The target is a Rieske domain-containing protein from Paenibacillus.

Target sequence (possibly one domain of the protein): MKEALIGPVRPDSELPLEVSLDGRDYYLLKGAAGARLLVSRRCPHAGQAVEFEDGELACPMHGWAFDPANGACLNVPGKGLAAYPVEERSGQWLALFPEDGALG

Starting nanobody, numbered sequentially along the chain: EVQLVESGGGLVQAGGSLRLSCAASGFTVSTYAMGWYRQAPGKQRVVVASIFSDGTTYYPDSVKGRFTISRDNAKNTVYLQMNSLKPEDTAVYYCAKFGNGLQGYGIHWGQGTQVTVSS

A model of the two together, with the target as the first chain:
Amino acid sequence: MKEALIGPVRPDSELPLEVSLDGRDYYLLKGAAGARLLVSRRCPHAGQAVEFEDGELACPMHGWAFDPANGACLNVPGKGLAAYPVEERSGQWLALFPEDGALG
Amino acid sequence: EVQLVESGGGLVQAGGSLRLSCAASGFTVSTYAMGWYRQAPGKQRVVVASIFSDGTTYYPDSVKGRFTISRDNAKNTVYLQMNSLKPEDTAVYYCAKFGNGLQGYGIHWGQGTQVTVSS
């Protein structure tokens, strides 16, 4: 298991938060039921980077949109952004990855 | 359809043990990151154990050495063994599945099972 420091805890109003870890791009989301969640910015359709604009997470290439609270795809049921657990430790958020890096 | 059904919660005295089960259907538990979370009244839901597809595990310091996550792939079930329980472990415990983008999204939750630890 591999831990990566995201940064200091911030209020919910600042989420989604852009996060870059080891050259890979993510968003930190509120998550369902208040459980913090890190999601990959790689769109599962064609691998384009997802952007947060105007209250939505969206892939610019094919118009897929994702729920900014949990990463669920709004266009195709059952799909979404790859997700990783987050721990809060001593006022900091830590992302948790398998030993071989982020999966997703 | 993804389903997670927790069981094994209950009332236990401090120092006691409980084993929680999460029976999963609609996906294969060994191919996803799975976890146990807990939520005390008025608190955020927080991770207490994770198991990744490669079998590695994670525990926050508050439960490390007392809690063990495991899985039985033949039964498609994830477990949480909780030993040396303390009153501060009192919470609703939730099984969690993490989506990988192509087959699921975010965190999918079970309905939860109550654990109450009395002094």

All structures and effects here are computed predictions, not measurements, and real binding may differ.

Round 1 is Thr56Ile/Ile107Tyr. The binder's Thr56, in CDR2, grazes target Met1, Pro98 and Glu99, while its Ile107, in CDR3, rests on target Leu37. The resulting complex is likely looser than with the starting nanobody, which stays as the parent sequence, the best so far and the base for further edits. The variant has no reliable pose, and neither edit can be blamed alone.

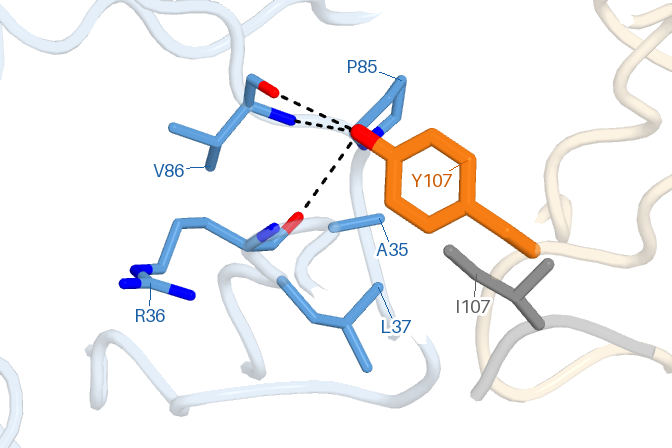
Ile107Tyr, with the old side chain in gray, the new one in orange and target residues, including Ala35, Leu37 and Pro85, in blue. Throughout, dashed lines are the polar contacts of just the one model drawn; the text follows the consensus of the predictions, so the two can differ.

Round 2 is Gly101Asp in CDR3, where the glycine makes a backbone hydrogen bond with target Gly80. Swapped into the parent sequence, it is predicted to boost binding greatly, and it is carried forward. Asp101 hydrogen-bonds to target Tyr84, and the binder's Gly104 takes over the bond to Gly80, although its Leu102 loses one to target Lys79. The carboxylate probably gives the loop a polar anchor that glycine cannot offer.

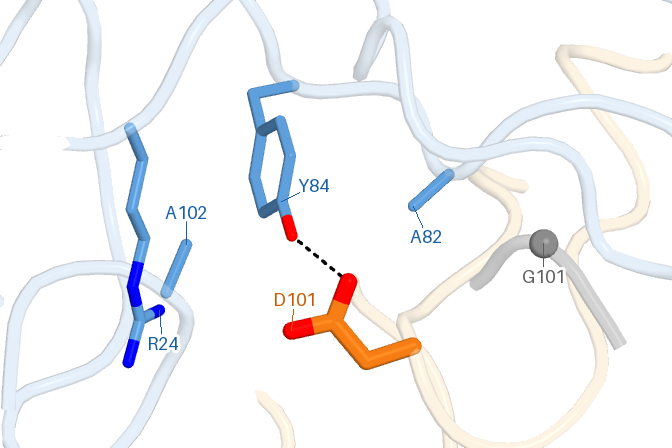
Gly101Asp near target Arg24 and Tyr84, with the old binder laid onto the new pose.

Round 3 is Asp101Gly/Tyr105Ser, replacing the partner of target Tyr84 and a CDR3 ring that lies against target Gly78. Basically, the pair pushes predicted binding downward, so it is dropped. The nanobody sits differently, with the backbones of Gly101 and Ser105 bonding to target Glu56 and Asp54, respectively. Losing the aspartate anchor may contribute, but the edits are not separated.

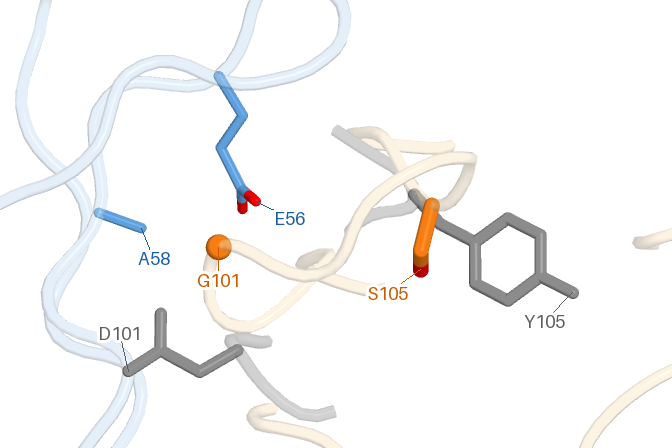
Asp101Gly/Tyr105Ser near target Glu56 and Ala58, with the old binder laid onto the new pose.

Round 4 is Ser53Phe/Asn100Leu. Ser53 in CDR2 has no consistent partner, and Asn100 in CDR3 only brushes target Ala82. This complex is likely much looser than with the parent sequence, which stands. No dependable pose emerges, and the sparse original contacts do not explain the loss.

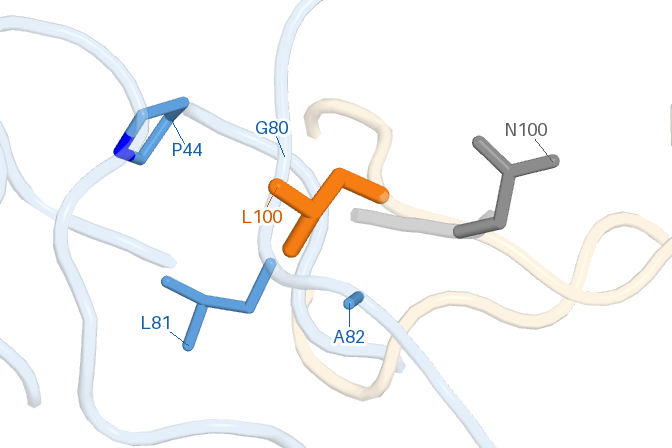
Asn100Leu laid onto the earlier pose, near target Pro44, Leu81 and Ala82.

Round 5 is Gly104Pro, at the CDR3 glycine whose backbone bonds to target Gly80. In this parent sequence, the edit is expected to impair binding and is set aside. The pose changes, putting Pro104 against target Pro60. Proline lacks an amide hydrogen and restricts the backbone, so it may not suit the loop as currently arranged.

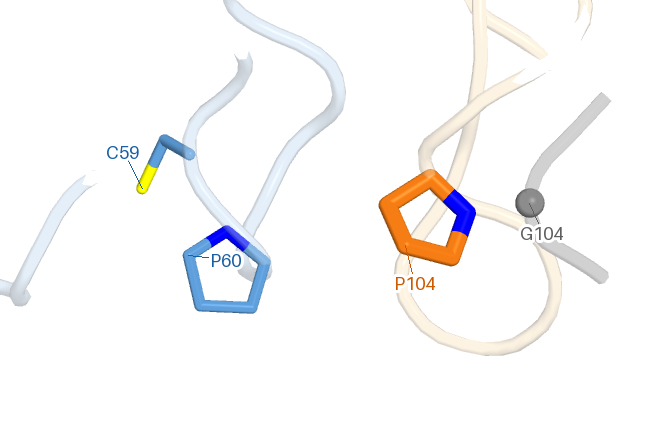
Gly104Pro near target Cys59 and Pro60, with the old binder laid onto the new pose.

Round 6 is Tyr105Gly, removing the ring that leans on target Gly78. It pushes predicted binding sharply upward and joins the parent sequence. Gly105 only skims target residues Gly78 to Leu81. The binder's Asp54 gains a hydrogen bond to the backbone of target Asp100, while its Tyr58 and Gly104 lose theirs to target Arg89 and Gly80. Shedding the side chain plausibly lets CDR3 settle better along the target loop.

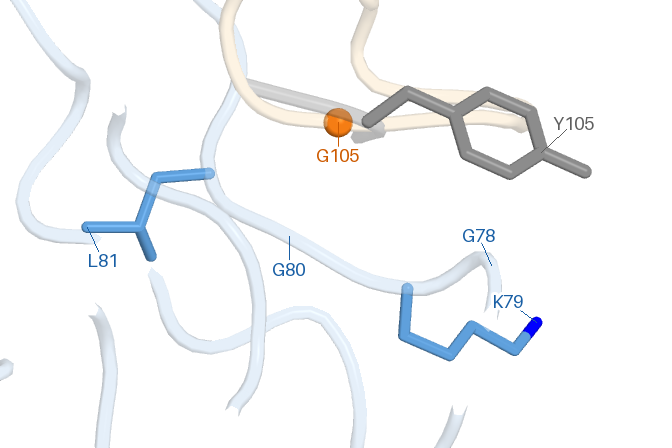
Tyr105Gly beside target Gly78, Lys79, Gly80 and Leu81.

Round 7 is Asn100Trp, at a CDR3 residue in light contact with target Ala82. The complex is likely far looser than with the parent sequence, so asparagine stays. The variant cannot be placed with confidence. An indole may be too bulky here, since light contact does not guarantee spare room.

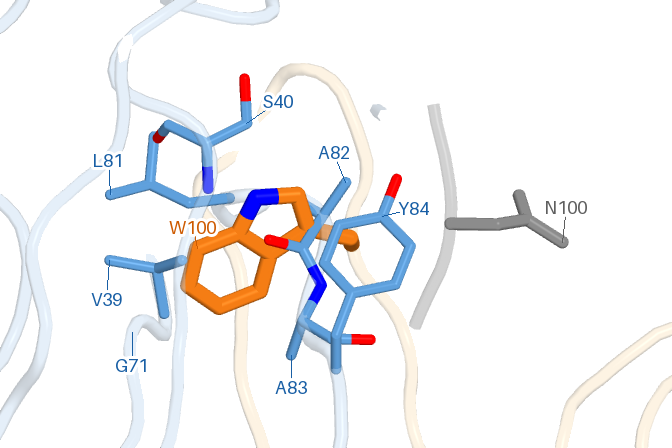
Asn100Trp laid onto the earlier pose, near target Leu81, Ala82 and Tyr84.

Round 8 is Asp54Leu in CDR2. The aspartate touches target Pro98 and Asp100 and bonds to the backbone of target Glu99 and Asp100, but also sits near the latter's negative charge. The swap is not expected to alter binding appreciably and is not kept. Leu54 hardly reaches target Asp100, while the binder's Tyr58 regains its bond to target Arg89. Relief from repulsion may roughly cancel the lost contacts.

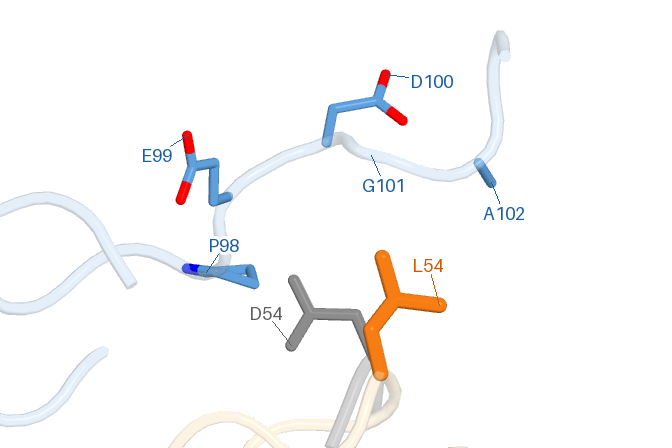
Asp54Leu beside target Pro98, Glu99 and Asp100.

Round 9 is Gly106Ile, at a CDR3 glycine bonded backbone to backbone with target Leu81. Basically, it pushes predicted binding far downward and is discarded. There is no trustworthy pose, but a branched side chain could keep the two backbones from meeting.

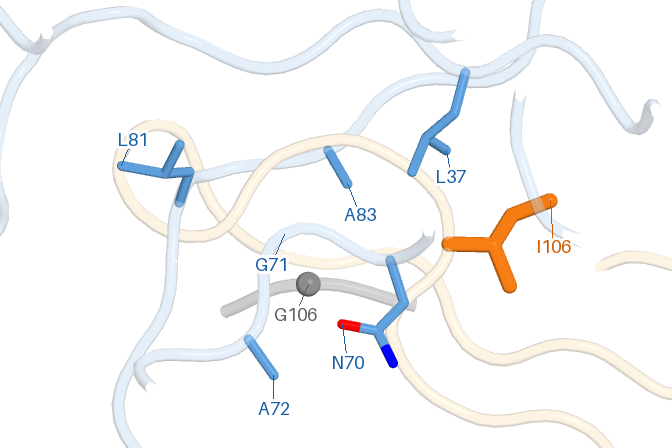
Gly106Ile laid onto the earlier pose, near target Asn70, Gly71 and Leu81.

Round 10 is Gly104Leu, at a glycine that now has no lasting target contact. The complex is likely much looser than with the parent sequence, which is retained. No clear binding mode appears. Lost contacts cannot account for this, though leucine may crowd the loop or disfavor its turn.

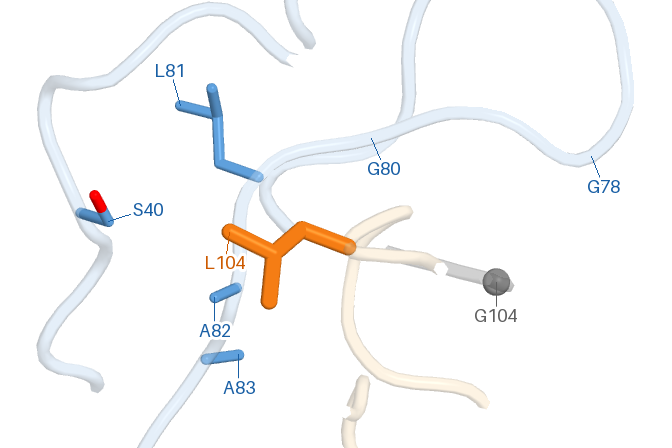
Gly104Leu laid onto the earlier pose, near target Gly80, Leu81 and Ala82.

Round 11 is Gly106Met, again at the backbone partner of target Leu81. Swapped into the parent sequence, it is predicted to impair binding severely and is left out. The pose is uncertain. Since flexible methionine fares like isoleucine, the trouble is probably bulk more than branching.

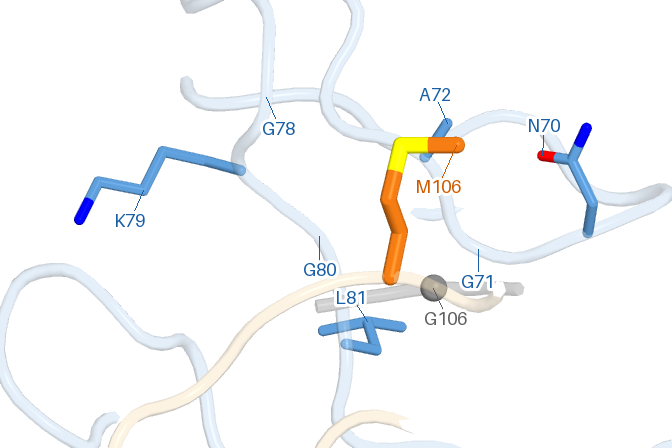
Gly106Met near target Asn70, Ala72 and Leu81.

Round 12 is Asp54Asn/Gly104Pro. The binder's Asp54 lies against target Pro98 and the like-charged Asp100, while its Gly104 has no steady partner. Together the edits push predicted binding upward, and both are carried forward. Asn54 lightly touches target Met1 and Glu99, and Pro104 nestles against target Leu81 and Ala82. Removing a charge clash and stiffening the loop could each help, but neither is isolated. The contrast with round 5 may reflect the glycine now at position 105, which could let the loop accommodate proline.

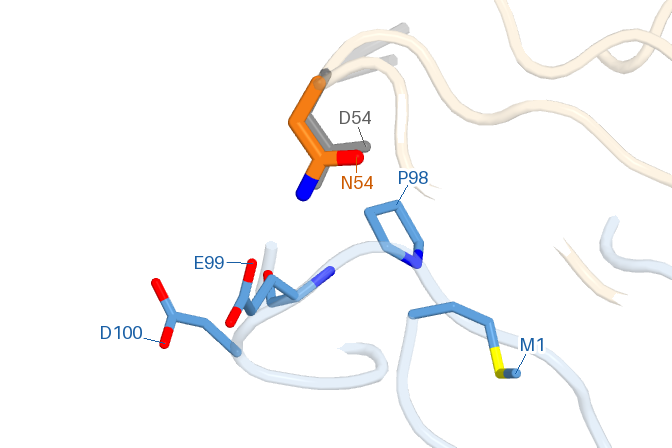
Asp54Asn beside target Met1, Pro98, Glu99 and Asp100.

Round 13 is Phe52Ile in CDR2, where the ring covers target Met1, Leu96, Phe97 and Pro98. The complex is likely far looser than with the parent sequence, so phenylalanine stays. Ile52 reaches only Met1, and the binder's Thr56 and Tyr58 lose hydrogen bonds to target Met1 and Glu87. Hydrophobicity alone seems insufficient, as the broad ring probably both fills this patch and positions its neighbors.

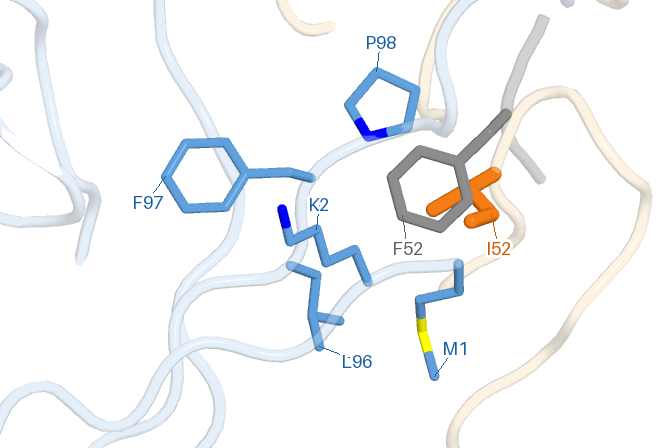
Phe52Ile beside target Met1, Leu96, Phe97 and Pro98.

Round 14 is Gly99Met/Ile107Ala in CDR3. Gly99 shares a backbone hydrogen bond with target Ala83, while Ile107 contacts target Leu37 and Asn70 and bonds to the latter's backbone. The pair is expected to impair binding heavily and is dropped. No convincing pose results. Crowding at position 99, lost packing at 107, or both could be responsible.

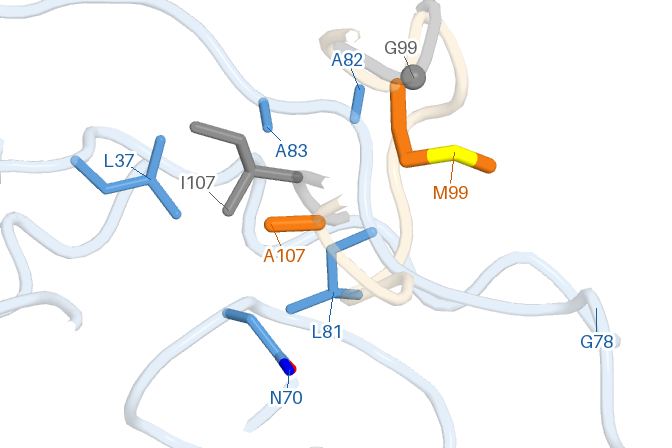
Gly99Met/Ile107Ala laid onto the earlier pose, near target Leu37, Asn70 and Ala83.

Round 15 is Gly105Leu, at a glycine whose backbone now bonds to that of target Leu81. Basically, it pushes predicted binding steeply downward, so glycine remains. Leu105 gives up that bond and rests on target Gly78, as tyrosine did. This supports the idea that a large side chain here hinders backbone pairing.

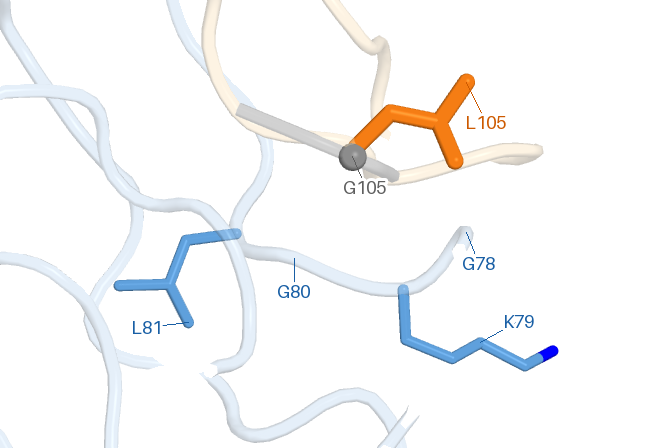
Gly105Leu beside target Gly78, Lys79, Gly80 and Leu81.

Round 16 is Tyr58Leu in CDR2. The tyrosine presses against target Met1, Glu87 and Leu96 and hydrogen-bonds to Glu87 and Arg89. The complex is likely much looser than with the parent sequence, and the edit is discarded. The variant finds no reliable placement, presumably because leucine supplies neither the flat ring nor the hydroxyl this partly polar surface suits.

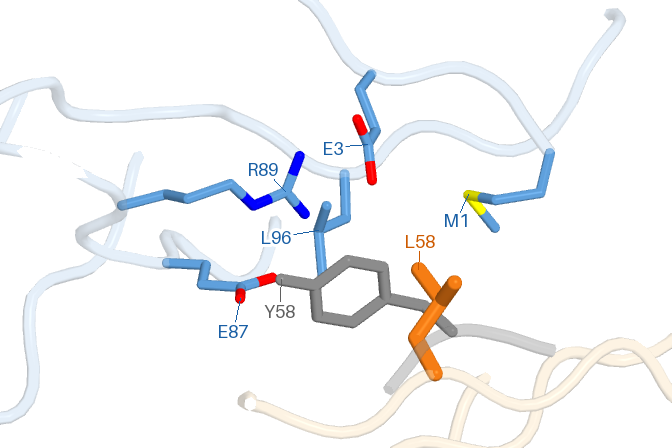
Tyr58Leu near target Met1, Glu87, Arg89 and Leu96.

Round 17 is Gly106His, at the glycine paired with target Leu81. Swapped into the parent sequence, it is predicted to weaken binding greatly and is not adopted. The pose is again unresolved, suggesting that a polar ring fits no better than a greasy chain.

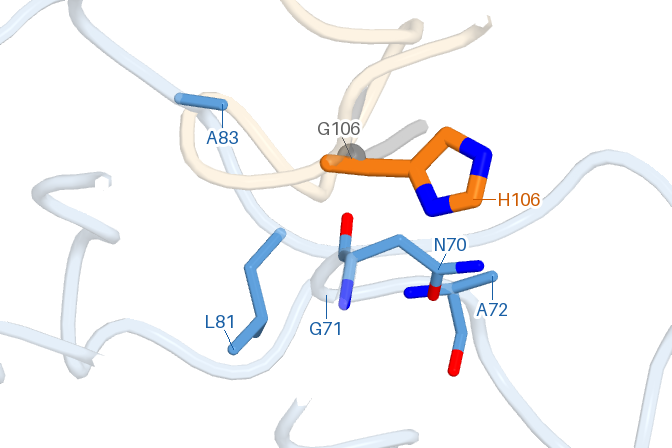
Gly106His laid onto the earlier pose, near target Asn70, Gly71 and Leu81.

Round 18 is Gly106Arg/Ile107Val, changing that same partner of target Leu81 and the isoleucine lying on target Leu37 and Asn70. The pair pushes predicted binding far downward, and the parent sequence stands. No credible pose is found. Crowding by arginine would fit the other results at position 106, though the shorter valine may also contribute.

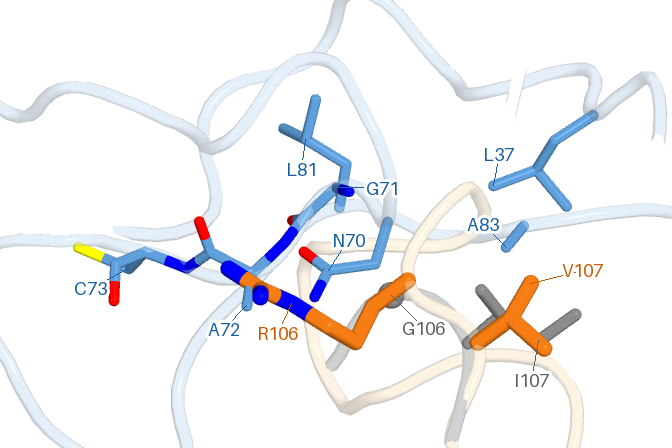
Gly106Arg/Ile107Val laid onto the earlier pose, near target Leu37, Asn70 and Leu81.

The best design in the series carries Asp54Asn/Gly101Asp/Gly104Pro/Tyr105Gly. It has a confidently modelled interface and is predicted to bind far better than the start.

Its sequence: EVQLVESGGGLVQAGGSLRLSCAASGFTVSTYAMGWYRQAPGKQRVVVASIFSNGTTYYPDSVKGRFTISRDNAKNTVYLQMNSLKPEDTAVYYCAKFGNDLQPGGIHWGQGTQVTVSS

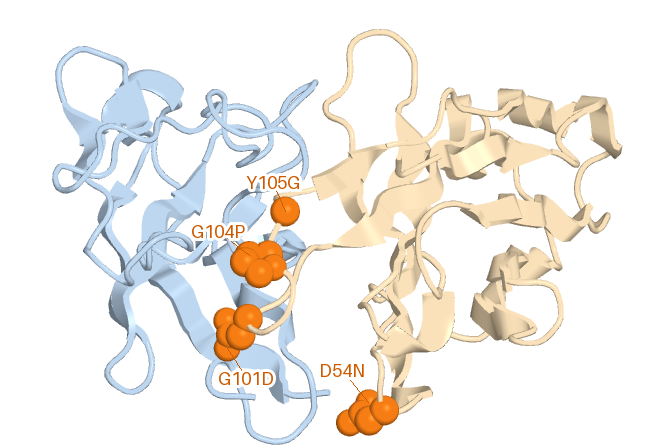
The final complex, with the target pale blue, the binder pale orange and the side chains that differ from the start as orange spheres.

For this target, the predictions favor a CDR3 that pairs closely with the target's backbone. That means glycines at binder positions 105 and 106 against target Leu81, and probably at 99 against target Ala83. They also favor aspartate at 101, which in the final model hydrogen-bonds to target Tyr84 and forms a salt bridge with target Arg24. The binder's Phe98 and Ile107 add hydrophobic packing around target Leu37, though neither is tested alone.

In CDR2, the predictions favor aromatics: Phe52 on the patch around target Met1 and Leu96, and Tyr58 reaching target Glu87 and Arg89. A neutral Asn54 and a Pro104 are supported only as a pair, with Gly105 already present. The edits to avoid are bulky side chains at binder positions 100, 105 and 106, leucine at 104, and aliphatic replacements for the rings at 52 and 58.